The target is the FeoA family protein from Candidatus Colimorpha enterica: MTRKMSELKPGQSGRVTELHNTGDIRRRLLDLGFTPGSVVRCIGKSPLGDPTAFSVKGTVIAVRRADSEKITVAAEERKDNYR

The starting binder is a nanobody, numbered sequentially along its chain: QVQLQESGGGLVQAGGSLRLSCAASGSISSDSVMGWYRQAPGKEREFVAGIFWNGITAYADSVKGRFTISRDNAKNTVYLQMNSLKPEDTAVYYCAVSLLRGSIFVAPDPRDYDYWGQGTQVTVSS

Predicted structure:
Amino acid sequence: MTRKMSELKPGQSGRVTELHNTGDIRRRLLDLGFTPGSVVRCIGKSPLGDPTAFSVKGTVIAVRRADSEKITVAAEERKDNYR
Amino acid sequence: QVQLQESGGGLVQAGGSLRLSCAASGSISSDSVMGWYRQAPGKEREFVAGIFWNGITAYADSVKGRFTISRDNAKNTVYLQMNSLKPEDTAVYYCAVSLLRGSIFVAPDPRDYDYWGQGTQVTVSS
């Protein structure tokens, strides 16, 4: 199940599946570790509503919704706690 | 327009503490990001710490556990409490502010900060 990174709520994490961003923004996102398989965590929106702070590979970044909506993530499934 | 003025630098012995302040003149929003960078002689400027909104912070690995960034929005001032100082912390410390003008802001990337202070010298003697 995939969704947009912009749909993550504070405290939720997702595993990056695709980036649809282009140009310099795409390059910067990939360099930061927004690569397929990497985990991103939503920290919270600014008091003004945009951008949103995210954590990836120990780095804190702020991303505007217009760009975070172009990144797809797979939600974590709790079944992984047991088998 | 934003102008930044650092203060609190000086000479301190290893193991000591200093508290840096940076006052911003002009109007900044509650969602601006304020940060500290440092530059030692012969080295590139490096990220030290950043503070976002709602207590969200970021630190360089070399200062985690020893340095604390904080912010007083009523005074438009950011602070850096530096404890357990080491000779390798010797540098000029710069305050920086981002107004979040771009699509992405990366705390350890100096290109994403819009305004910089003149710097304050911190010297840690062994």

All structures and effects on binding described here are computed predictions, not laboratory measurements.

## Trial 1: Along CDR3

With L100->R, G102->S, D109->P and D112->A in the binder, predicted binding is much worse. In the parent, the best design so far, L100 rests against target P51, while D109 and D112 form salt bridges with target R28. The variant cannot be placed reliably. Losing both acids is a plausible cause, though no mutation is tested alone.

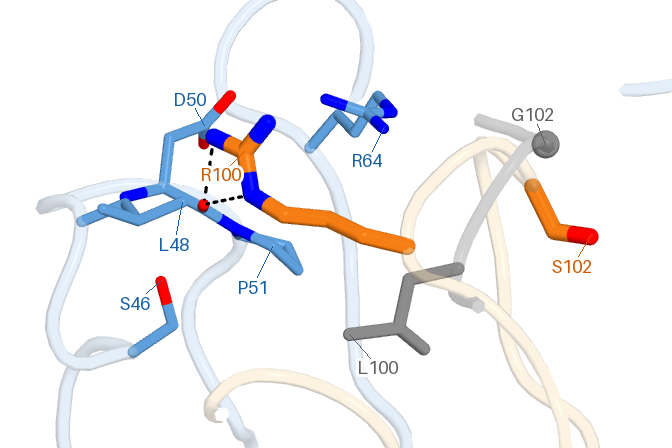
L100->R and G102->S near target P51 and R64, with old side chains gray, new ones orange and target residues blue. Dashes in these pictures mark polar contacts in a single prediction; the text goes by what most predictions agree on, which may be fewer bonds.

## Trial 2: CDR2 and CDR3

When W53->R, F105->V, D109->E and R111->D are applied, binding should weaken sharply. The parent's W53, in CDR2, covers target K45, S46, P47 and P51 to A53. Arginine would replace that broad ring with a positive charge near a lysine, but the variant's position is too uncertain to confirm this explanation.

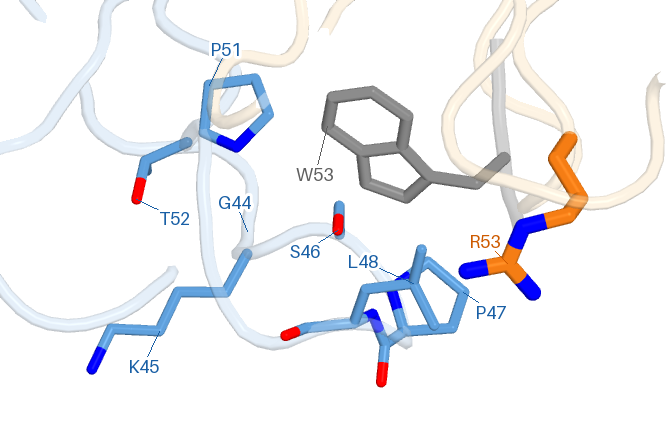
W53->R, laid onto the parent's pose, beside target K45, P47 and P51.

## Trial 3: Positions 56 and 111

The predicted affinity of the I56->A, R111->V variant falls far below the parent's. Valine removes a like charge near target R28, which ought to help. However, alanine in CDR2 only grazes target I43, where isoleucine sat snugly, and that hydrophobic loss may dominate.

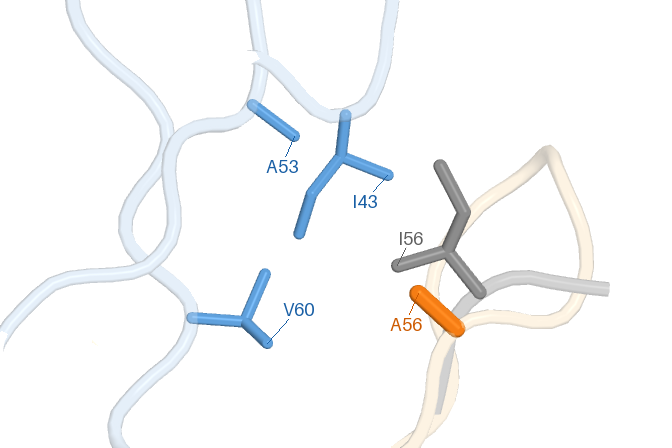
I56->A with target I43, A53 and V60.

## Trial 4: Aromatic and aliphatic side chains

With F52->I, W53->L, F105->I and R111->L, modelled binding suffers badly. The parent's F52 leans on target V60, and F105 hydrogen-bonds to target A62, backbone to backbone. The variant has no dependable placement, so the cost cannot be traced to any one mutation.

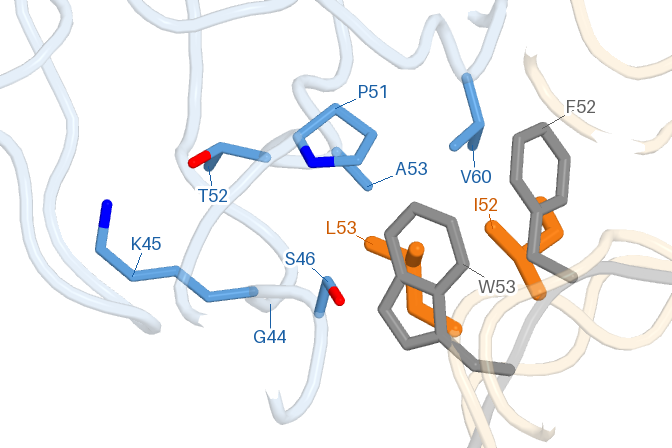
W53->L and F52->I near target K45, P51 and V60.

## Trial 5: CDR1 and CDR3

In the S30->R, L100->I, G102->A, I104->F variant, the predicted interaction is greatly weakened. The parent's I104 nestles among target R28, L29 and V63. A rigid ring may fit poorly there, although the variant's geometry is unresolved and the other mutations could contribute.

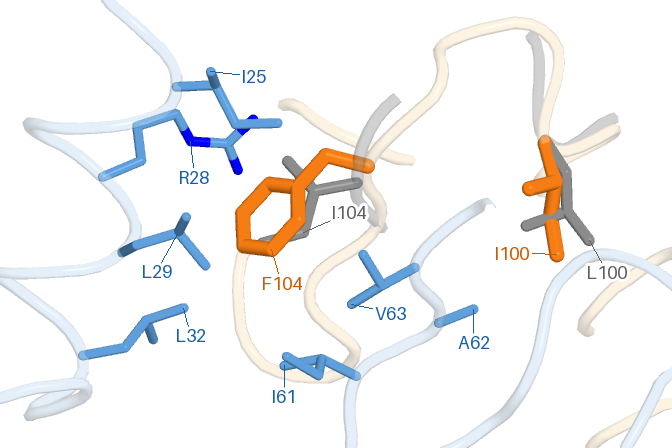
I104->F and L100->I, with target residues including R28, L29 and V63.

## Trial 6: Position 101

The model says R101->S strengthens the interface. This CDR3 arginine has no stable target contact, and serine only brushes target R64. Contacts shift elsewhere just as in trial 3, so they do not explain the gain. Removing a bulky positive residue near a target arginine may help. This variant becomes the parent.

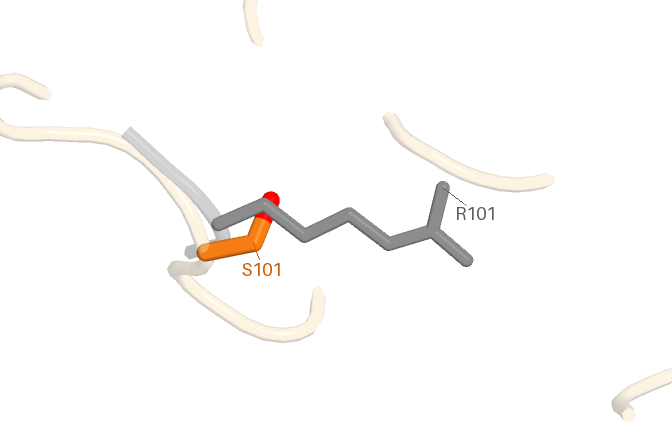
R101->S, with no target residue close enough to be drawn.

## Trial 7: Positions 52 and 101

For F52->K with S101->Y, the predicted verdict is much weaker binding. Lysine puts a charge where phenylalanine met hydrophobic target V60, and tyrosine restores bulk near target R64. Either could matter, since the model finds no convincing arrangement.

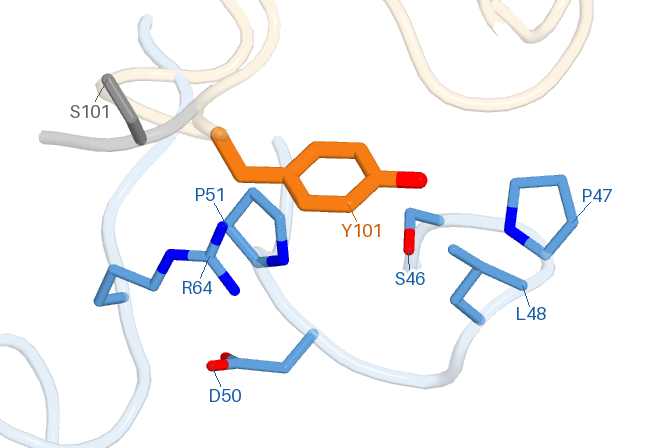
S101->Y, laid onto the parent's pose, near target D50, P51 and R64.

## Trial 8: Across the loops

When S30->V, F52->L, A107->F and P108->T are applied, binding should strengthen. In CDR1, valine extends serine's contact with target P47 to L48, a good nonpolar match. L52 touches target V60 more lightly than phenylalanine did, F107 begins to reach it, and position 108 has no lasting contact before or after. The gain belongs to the set, and all four mutations carry forward.

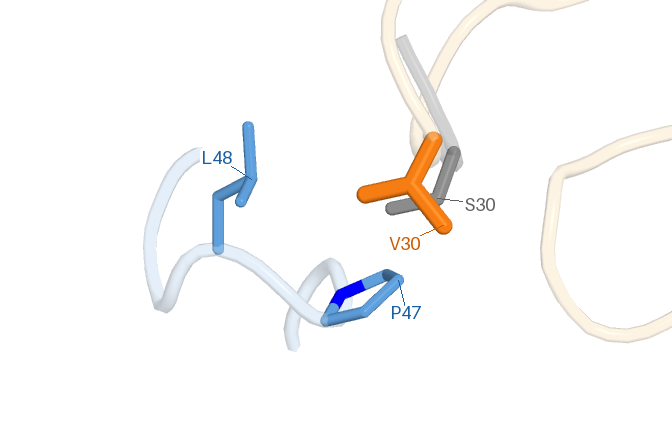
S30->V beside target P47 and L48.

## Trial 9: Aromatic and polar side chains

The N54->K, L99->Y, F105->Y, D112->N variant's predicted affinity sinks far below the parent's. Y105 keeps the backbone bond to target A62, while K54 and Y99 make little or no contact. Neutral N112 loses its salt bridge to target R28, and the one from D109 disappears too, which probably contributes to the drop.

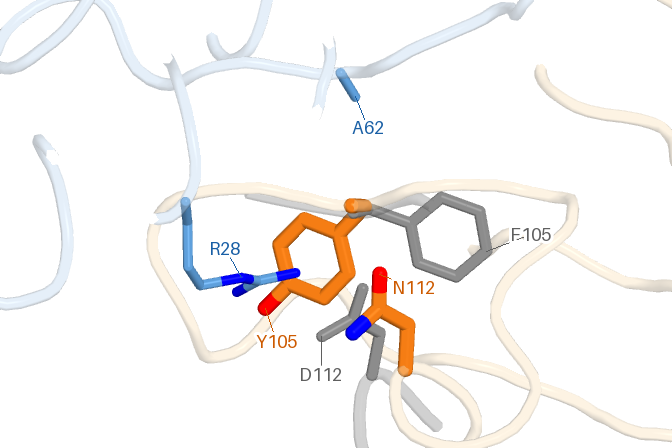
F105->Y and D112->N with target A62 and R28.

## Trial 10: Position 52

With L52->K alone, computed binding suffers heavily. Lysine skims target A53 and V60 just as leucine does, but the binder's D31 loses its hydrogen bond to target S46. A charge beside this nonpolar surface is probably costly, because it must give up water without gaining a partner.

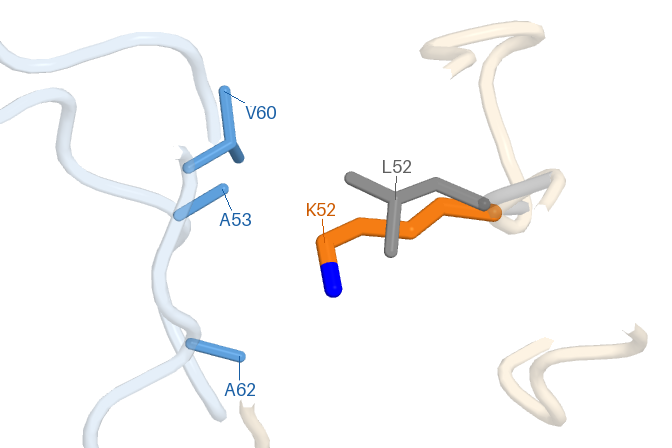
L52->K near target A53, V60 and A62.

## Trial 11: Neighbors in CDR2

In the W53->F, N54->A variant, the modelled interaction is strengthened. Phenylalanine gives up tryptophan's hydrogen bond to the target K45 backbone and its contact with A62, but picks up P51 and T52. Position 54 moves from lightly touching target I43 to skirting G44 and K45, and the binder's I56 and F107 settle against target V60. The smaller pair may let the loop seat better, and both join the parent.

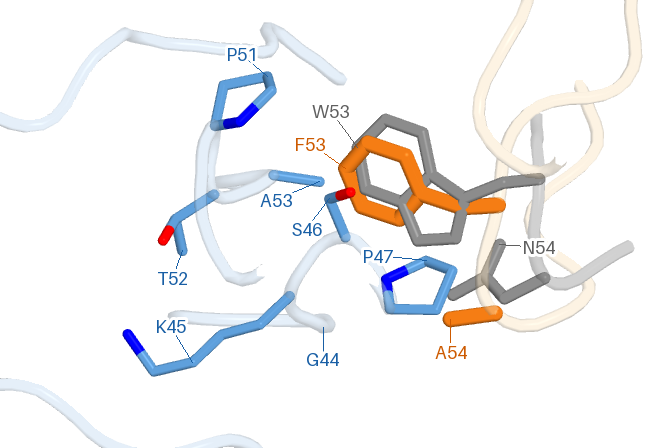
W53->F and N54->A along target G44 to P47 and P51 to A53.

## Trial 12: Position 112

The model says D112->Q weakens the interface. Aspartate forms a salt bridge with target R28, whereas glutamine hardly reaches it. This lone mutation suggests that polarity cannot stand in for the negative charge.

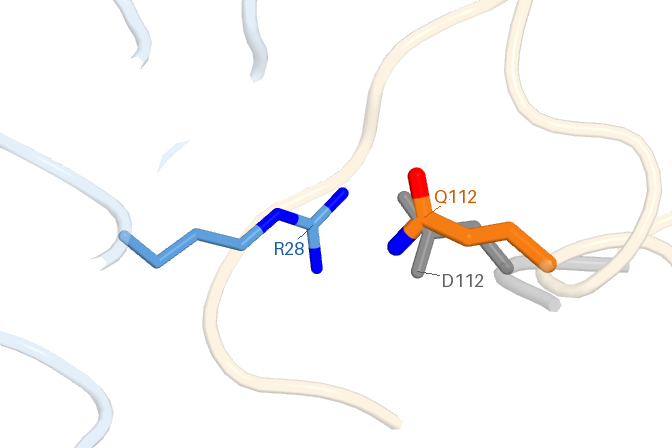
D112->Q beside target R28.

## Trial 13: Positions 52 and 112

For L52->I with D112->Y, predicted binding is far worse. Tyrosine trades the salt bridge for a glancing contact with target R28, and isoleucine drifts from target A53 and V60 toward A62. New contacts elsewhere, with target G44 and I25, apparently do not compensate.

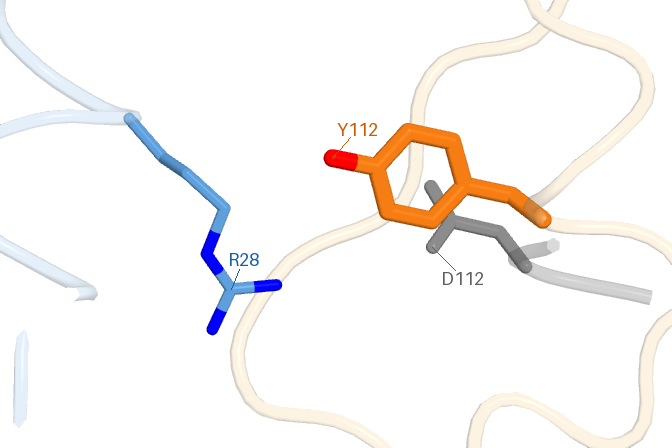
D112->Y beside target R28.

## Trial 14: CDR1 and CDR2

When V30->P, D31->F, L52->M and F53->I are applied, binding should weaken greatly. P30 lets go of target P47 and L48, F31 cannot hydrogen-bond to target S46, and M52 merely grazes target A62. I53 retains only P47 from the ring's broad footprint. Together these changes probably loosen the hold on this target loop.

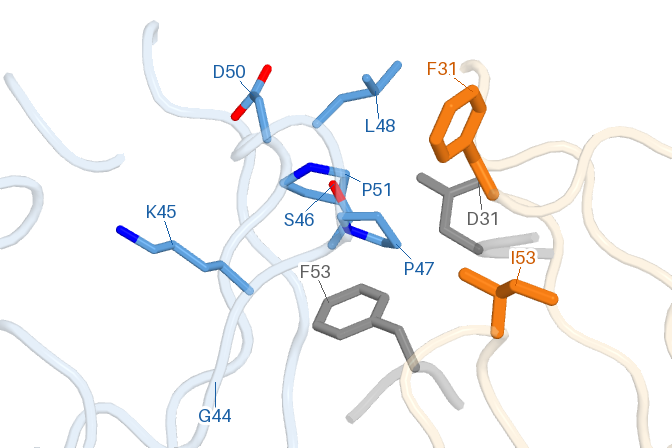
F53->I and D31->F around target S46, P47 and L48.

## Trial 15: An amide and larger rings

The D31->N, L100->Y, G102->W, F107->Y variant's expected affinity drops well below the parent's. N31 keeps the hydrogen bond to target S46 and adds one to the D50 backbone, but no longer lies against P47 and L48. Y100 spreads onto target A62 and R64, W102 bonds through its backbone to R64, and Y107 stays on V60, which the binder's I56 leaves. These mixed changes do not explain so large a loss.

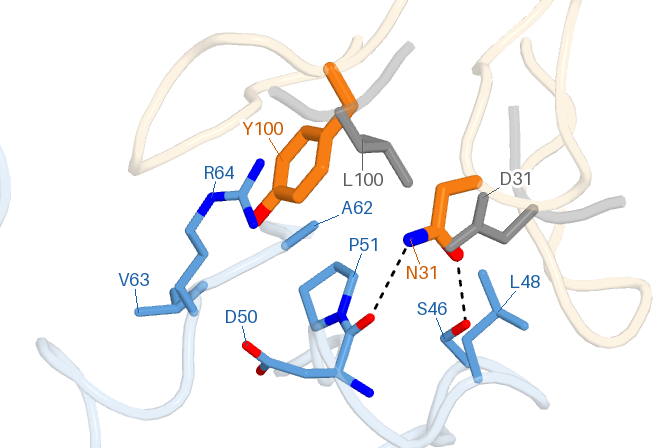
D31->N and L100->Y near target S46, D50, P51 and R64.

## Trial 16: Position 106

With V106->F, predicted binding suffers. Valine fits against target L32 and I61, while phenylalanine keeps L32 but swaps I61 for T59. The ring is probably too large for this hydrophobic spot in CDR3's path.

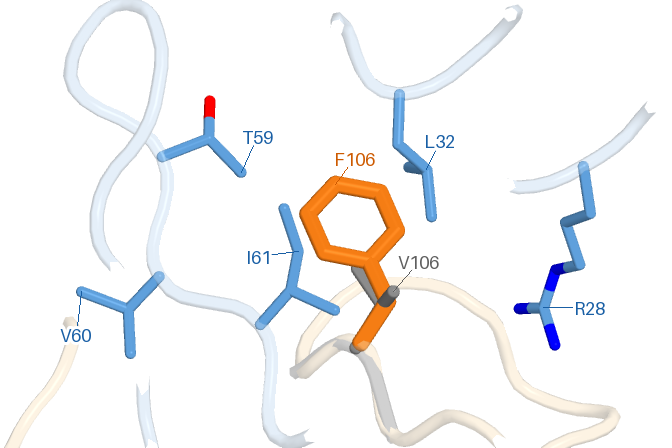
V106->F among target L32, T59 and I61.

## Trial 17: Redistributing bulk

In the F53->L, G102->L, S103->Q, V106->A variant, the predicted interaction is roughly preserved. L53 holds only target P47, A106 loosens against L32 and I61, and L102, like glycine, just brushes R64. Q103 keeps serine's hydrogen bonds to target R64 and D67 and adds contact with I25, while the binder's L52 gains target S46 and P47. Gains may offset losses, and the parent is retained.

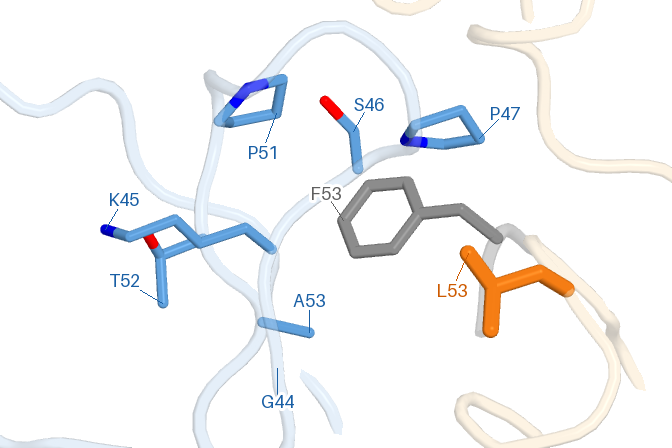
F53->L near target K45, P47 and P51.

## What the target wants

The best design comes from trial 11 and is predicted to bind far better than the start. It carries S30->V, F52->L, W53->F, N54->A, R101->S, A107->F and P108->T: QVQLQESGGGLVQAGGSLRLSCAASGSISVDSVMGWYRQAPGKEREFVAGILFAGITAYADSVKGRFTISRDNAKNTVYLQMNSLKPEDTAVYYCAVSLLSGSIFVFTDPRDYDYWGQGTQVTVSS

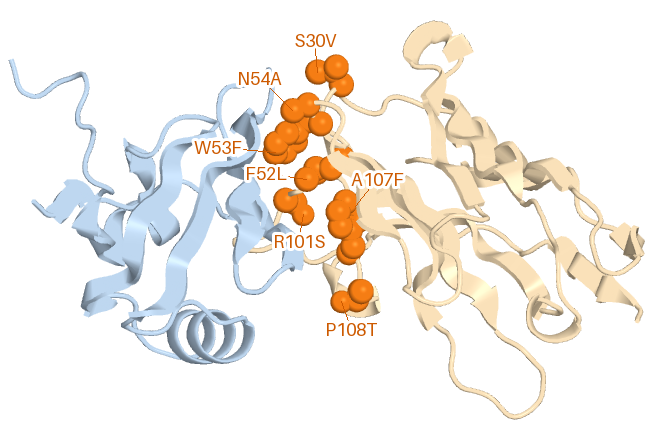
The final complex, with the target pale blue, the binder pale orange and side chains that differ from the start as orange spheres.

The predictions favor a CDR3 whose backbone hydrogen-bonds to target A62 and R64 through positions 100, 103 and 105. They also favor a polar side chain at 103 for target D67, and aspartates at 109 and 112 for target R28, with the clearest evidence at 112. Compact hydrophobic residues suit 104 and 106, which meet target L29, L32 and I61.

Around the target's S46 to P51 loop, the preferred design has nonpolar V30 and L100, a hydrogen-bonding D31 and phenylalanine at 53, although leucine there is tolerated alongside other mutations. Hydrophobic I56 and F107 cover target I43 and V60.

The predictions disfavor lysine at 52, arginine at 101, a large ring at 106 and a neutral residue at 112. The other preferences are less certain, because those positions change only in combination.